Side-chain changes in a nanobody designed against Fusarium PIN4

The starting design was a 122-residue nanobody modelled against PIN4, a peptidyl-prolyl cis-trans isomerase from Fusarium. The structures and binding effects described here are plausible, but all were computed and none was measured.

Target sequence: MGKNDKKGADKGGKAKGGDKGKDAKDTKDSGSGGKAKGAQSINVRHILCEKHAKKEEALAKLNDGVKFDEVAREYSEDKARQGGSLGWKTKGSLDPKFEEVAFALETSTTNSPKFVEVKTGFGYHIIMVEGRK

Starting nanobody: EVQLLESGGGEVQPGGSLRLSCAASGSSFSDYYMSWYRQAPGKQREWVSTINSGGNTLYAESVKGRFTISRDNAKNTLYLQMSSLRAEDTAVYYCARSTSPVVIYDDPDTYWGQGTLVTVKP

Structure prediction before any mutation:
């Protein structure tokens, strides 16, 4: 046995296994976006209603000129005590359907909100953005 | 401090089933959104399923019809029943707790477990 095959030789001329782990990636299914990933953030509010009829009442109040945060306190089923505020959120940190519409919104104020609707499995969202950085 | 501990992972053949559990510590479990995420080797973590405080459920398209999320609020436990498993379901599965359905990462109110490995053997 042991005699000499000394160095066994080349223990593997391949240095190290290479990269058998190179399968990594399915990288991204996220579409091309056209924008480099950057650390963008938005200051966002939403009103969440599980039932369509409740969302329609909330929307009617917004269209009558009631402030967005006040409507959220009365109607939202998420963050109602904070007037619907989620605070500053970095791109990538939100539900993908919600995020897509929120990052595209123009900024506005609760007194004169610009808002958009989106539906998720948790219900109907009305979304506005107060800031961007 | 909230702690989440997943269990139930293991090796299984294609077509098989596993049930994952996530034991949550802390009070008011029933007030939170609970989710499962998974991360395959070399891929980004992806959302799998969420159950809200009222029991309504949502699933990623890739698992709809095969996976069932549920919760037992009396035991502070979240479950994922996985069936018809495929090789692409191989991943580390993570439990998450949050106060909002829309905030996924970088939210101080979201807590993550350490993960449990599911391997579907070819």

Residues are numbered sequentially along each chain, without an antibody scheme. The nanobody's CDR2 gathered T50, N52 and L58 around the ring of target F122. In CDR3, P101 touched the same ring, V102 sat among target H46, L86 and F98, and the backbone made hydrogen bonds with that of target S93 and D95. Polar side chains reached target E50, D78, K79 and K89. Each variant was made from the best design so far, called the working design, and compared with it.

The first variant was V102H/Y105L. V102 had filled its largely hydrophobic site while bonding to the backbone of target D95, and Y105 had made a backbone hydrogen bond with target S93. Predicted binding was weaker. The model could not place the variant reliably. A larger, more polar histidine may fit the valine's site poorly, though either mutation could have been responsible.

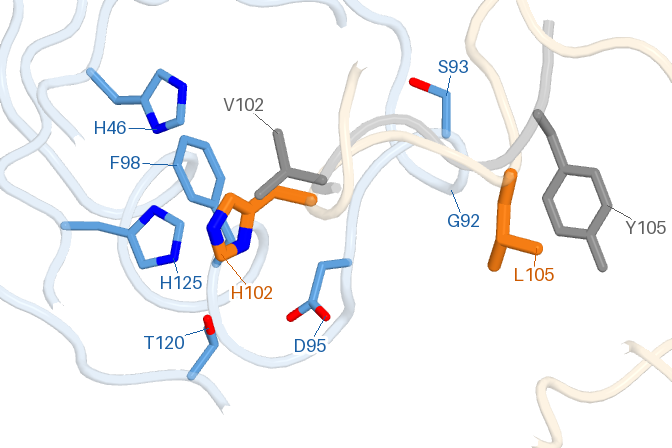
V102H/Y105L laid onto the earlier pose near target H46, S93, D95 and F98, with old side chains gray, new ones orange and target residues blue. These views use one predicted model apiece and draw its polar contacts as dashes; the discussion ignores those that don't recur across predictions.

Y33I/V103T changed a CDR1 tyrosine that grazed target L48 and E77 and a valine that rested against target K89. Computed binding went down, and the pose was uncertain. Threonine replaces a methyl group with a hydroxyl, which may be a poorer partner for the hydrocarbon stem of a lysine.

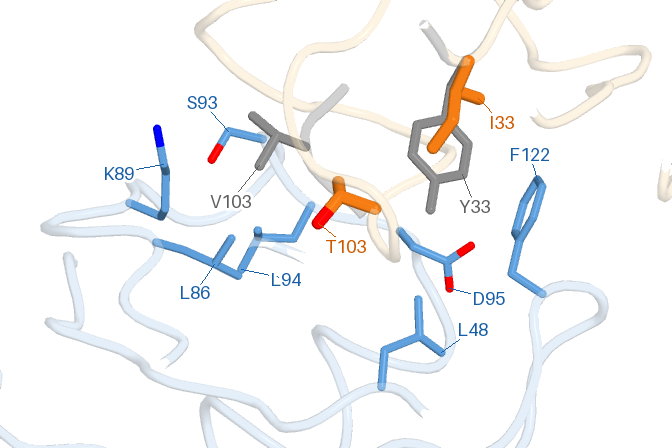
Y33I/V103T laid onto the earlier pose near target L48, K89, L94 and F122.

In T50V/S100V, valines replaced a threonine touching target F122 and a serine hydrogen-bonded to target D78. By the model, this variant was less likely to bind. No dependable pose emerged, but valine cannot make the serine's side-chain bond, which may have contributed.

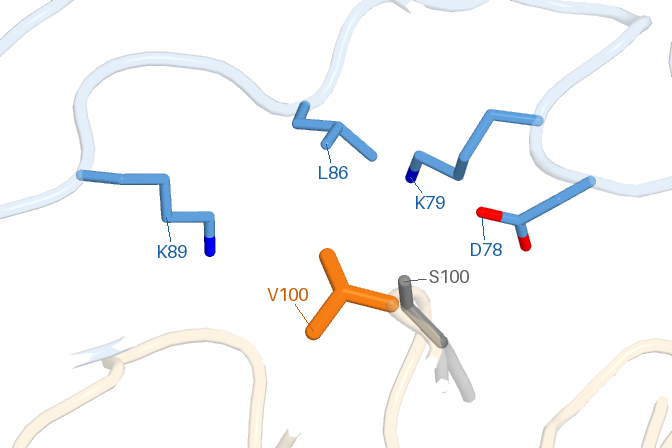
S100V with target D78, K79, L86 and K89.

N56Y replaced an asparagine that hydrogen-bonded to target E50. Predicted binding was about the same, so the starting design remained the working design. In a shifted pose, the tyrosine bonded to the backbone of target G121 and lay against that residue and target F122, apparently trading one set of contacts for another of similar worth.

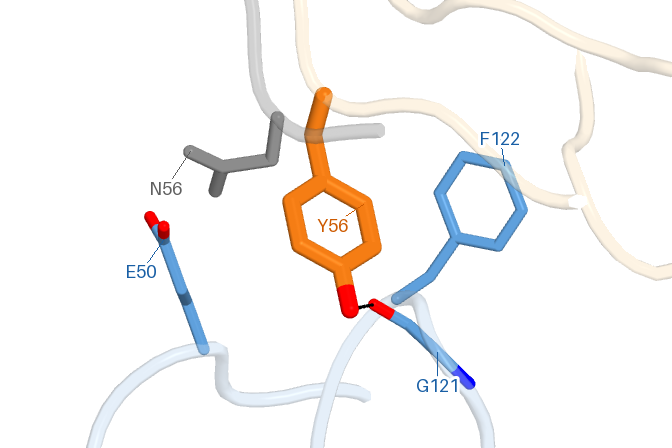
N56Y with target E50, G121 and F122.

I104F altered a CDR3 residue that lay over target L94 and D95 and shared a backbone hydrogen bond with target S93. Computed binding went up, and this became the working design. Phenylalanine kept those contacts and also reached target P96. The pose shifted, bringing binder V103 against target L94 and breaking the salt bridge from binder D107 to target K89. Aromatic rings stack well against proline, a likely reason for the gain.

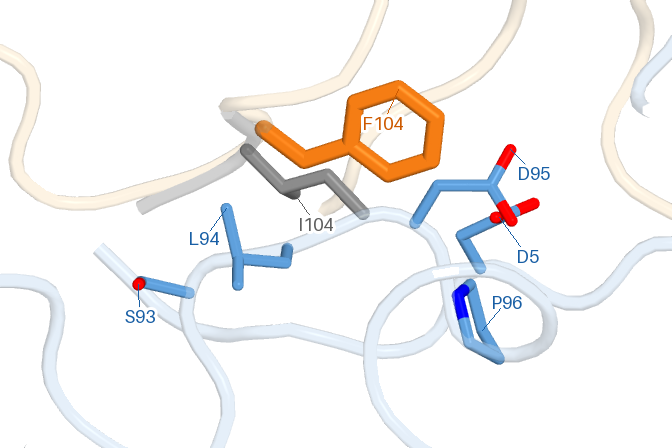
I104F with target S93, L94, D95 and P96.

Next came T57Q/V102T. T57 had only brushed target G121 and F122, whereas V102 lay against target D95 and F98. The variant was expected to be a much weaker binder, and the model found no reliable placement for it. Threonine is shaped like valine, so burying its hydroxyl is a plausible cost, although the effect of T57Q was not separated.

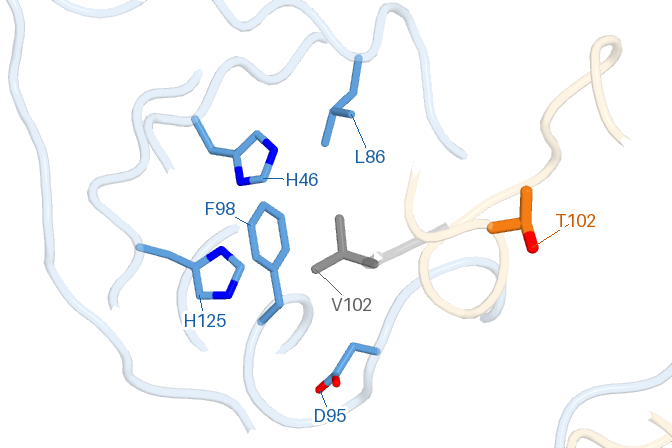
V102T laid onto the earlier pose among target H46, L86, D95, F98 and H125.

L58Y/T99S changed a leucine in contact with target F122 and a threonine by now at the fringe of target D78 and K79. Computed binding fell sharply. Y58 still met target F122, as did binder W47 in the shifted pose, and S99 hydrogen-bonded to target K79. However, binder Y33, N52 and N56 all lost their hold on target F122, suggesting that the bulkier tyrosine displaced its neighbours.

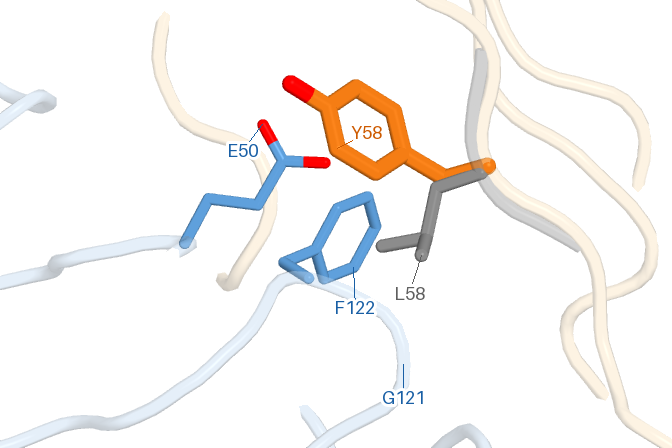
L58Y near target E50, G121 and F122, with the old binder laid onto the new pose.

Y59Q/D106K involved two peripheral residues: Y59 had no lasting target contact, and D106 skimmed target K89 and S93. Predicted binding was much weaker. Q59 stayed clear of the target, and K106 just reached target G92. Binder D107 regained its salt bridge, but V103 left target L94 and Y105 lost its backbone bond to target S93. The charge reversal may have rearranged CDR3, or Y59 may have supported the nanobody's own fold.

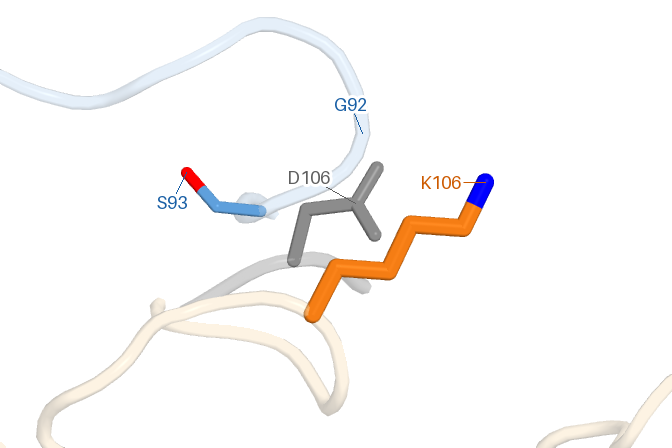
D106K near target G92 and S93, with the old binder laid onto the new pose.

In Y33F/V103N, the original tyrosine touched target F122 and the valine lay against target K89 and L94. The model rated this variant far less likely to bind and left its position unresolved. As with the earlier threonine, a polar residue at 103 may have spoiled nonpolar packing, but neither was tried alone.

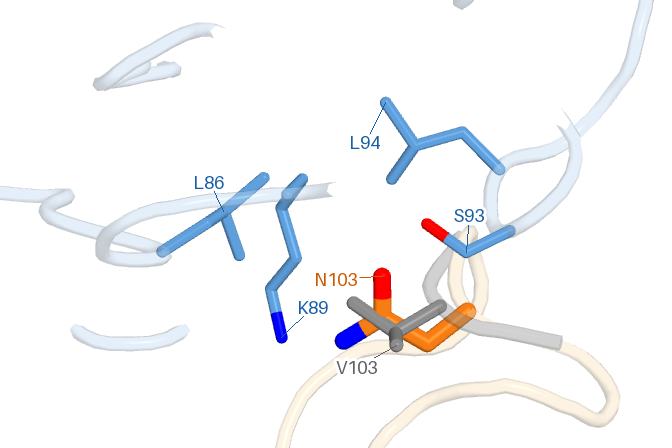
V103N with target L86, K89, S93 and L94.

L58I/S100Y replaced the leucine beside target F122 and a serine lightly touching target D78, K79 and L86. Computed binding dropped steeply, with no trustworthy pose. There may be too little room for tyrosine at 100, though the different branching of isoleucine could also matter.

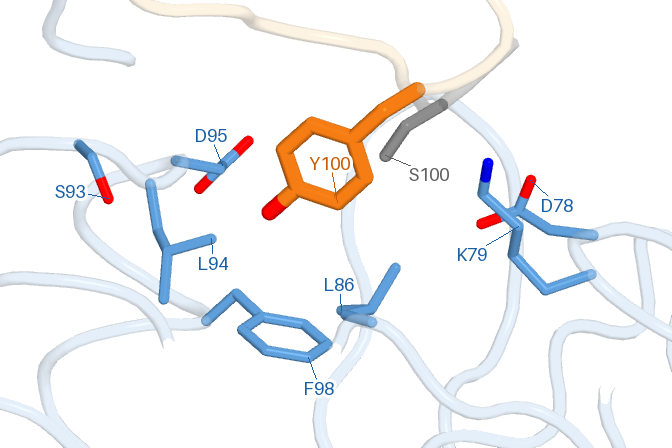
S100Y laid onto the earlier pose near target D78, K79 and L86.

T50M/N52S changed two CDR2 residues that both contacted target F122. Predicted binding was much stronger, and both mutations joined I104F in the working design. M50 and S52 still met the ring, while a shift in pose brought binder V102 back against target H46. Flexible, nonpolar methionine probably fits around an aromatic ring better than threonine, and the smaller serine may have made room, but the credit belongs to the pair.

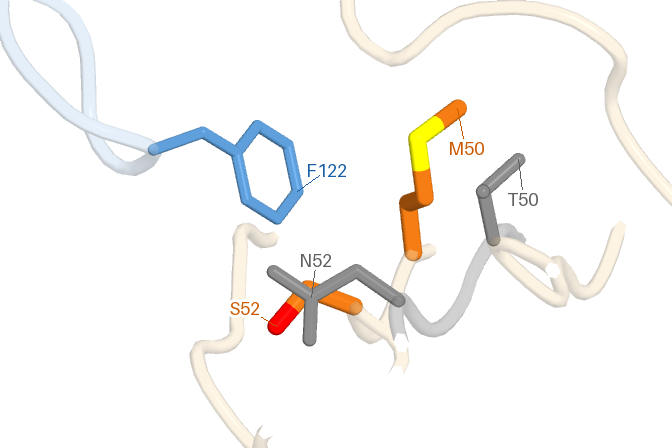
T50M/N52S with target F122.

N56K/Y105H followed. N56 had bonded to target E50 and touched target F122, and Y105 lay against target S93, their backbones hydrogen-bonded. This variant was expected to be a far weaker binder. As the pose moved, K56 bonded to the backbone of target G121 instead of pairing with the acidic target E50, and H105 only grazed target G92 and S93. The loosened backbone pairing may have outweighed the return of binder D107's salt bridge.

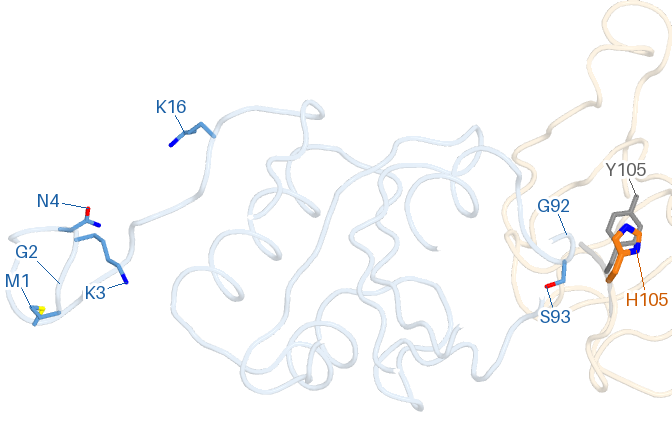
Y105H with target G92, S93 and residues near the target's N-terminus.

F104I/Y105P altered both residues bonded to the backbone of target S93, including the ring that covered target L94, D95 and P96. Computed binding went far down, and the binder could not be placed with confidence. Proline lacks an amide hydrogen and constrains the chain, so it probably disrupted the pairing, on top of the loss of the phenylalanine ring.

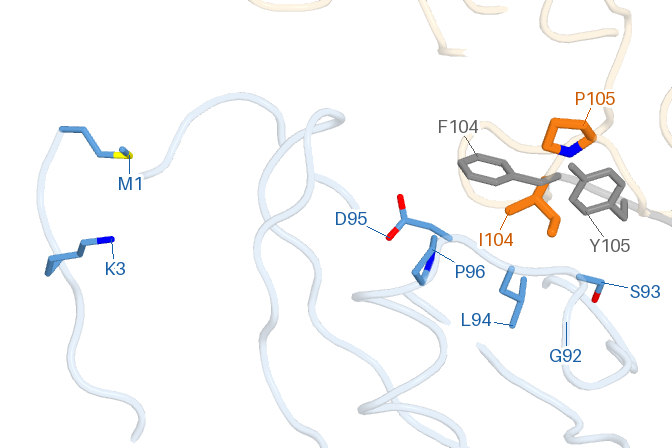
F104I/Y105P with target S93, L94, D95 and P96.

Y33I/L58Y exchanged two side chains flanking target F122. By the model, binding became much less likely. I33 made no steady contact, while Y58 lay against target E50 and F122. The shifted pose brought binder F104 to target F122 but drew S52 and N56 away. This echoed the earlier L58Y variant and again suggested crowding.

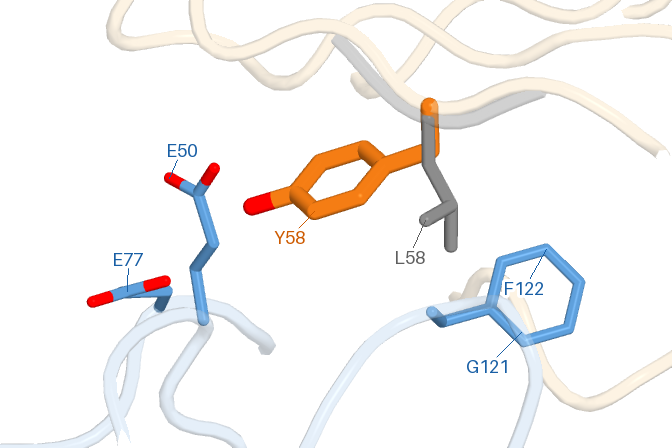
L58Y near target E50, E77, G121 and F122, with the old binder laid onto the new pose.

The single mutation Y105S removed the ring lying against target S93. Predicted binding was far weaker, and no convincing pose remained. Serine can in principle make the same backbone hydrogen bond, so the tyrosine side chain itself seems to matter, perhaps by holding the loop in shape.

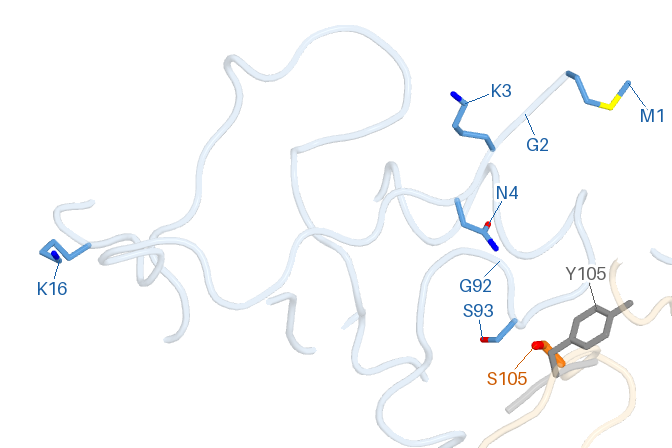
Y105S with target G92, S93 and residues near the target's N-terminus.

S52V changed only the serine next to target F122. Computed binding went down sharply, leaving the pose in doubt. Since both asparagine and serine had been accommodated, the position may need a polar group or lack space for branching close to the backbone.

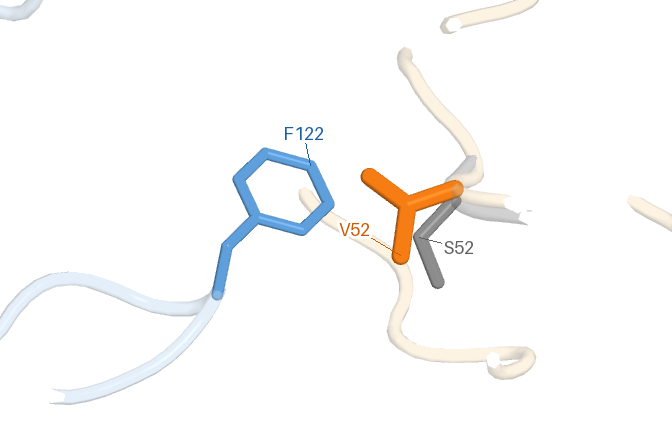
S52V laid onto the earlier pose beside target F122.

Y33L/N56S replaced two residues in contact with target F122, the asparagine also bonding to target E50. The variant was expected to be a stronger binder and became the working design. In a shifted pose, L33 kept the contact with target F122, while S56 lost the hydrogen bond and only skirted the surface. Leucine may fit the cluster more comfortably, but the contacts do not explain the gain, and neither mutation was isolated.

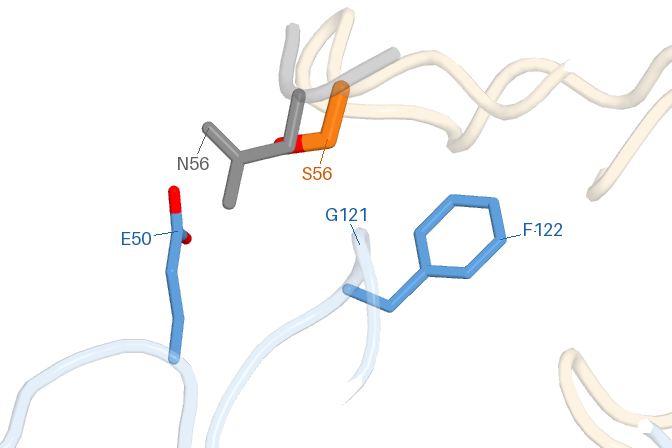
N56S with target E50, G121 and F122.

The best design overall therefore carried Y33L/T50M/N52S/N56S/I104F. Its predicted binding was much stronger than that of the starting design, and its interface was modelled with confidence.

Final nanobody: EVQLLESGGGEVQPGGSLRLSCAASGSSFSDYLMSWYRQAPGKQREWVSMISSGGSTLYAESVKGRFTISRDNAKNTLYLQMSSLRAEDTAVYYCARSTSPVVFYDDPDTYWGQGTLVTVKP

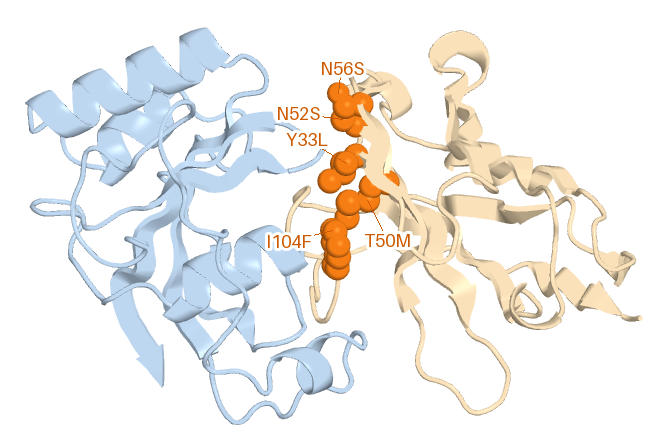
The whole final complex, with the target pale blue, the binder pale orange and the side chains that differ from the start as orange spheres.

The predictions favor a binder that surrounds target F122 with aliphatic side chains, here L33, M50 and L58 together with P101, and keeps a small polar residue at 52. Valine at 52 was disfavored, as were both variants with tyrosine at 58.

In CDR3, they favor a small hydrogen-bonding residue at 100 facing target D78, a compact nonpolar V102 among target H46, L86 and F98, and a nonpolar V103 against target K89 and L94. Aromatic F104 should reach target P96, with Y105 retained and the backbone bonds to target S93 and D95 intact. Shrinking Y105 is best avoided, and paired mutations also argue, less directly, against bulk at 100 and polarity at 102 or 103. The hydrogen bond to target E50 and the salt bridge to target K89 appeared dispensable, so the predictions put close packing and backbone pairing first.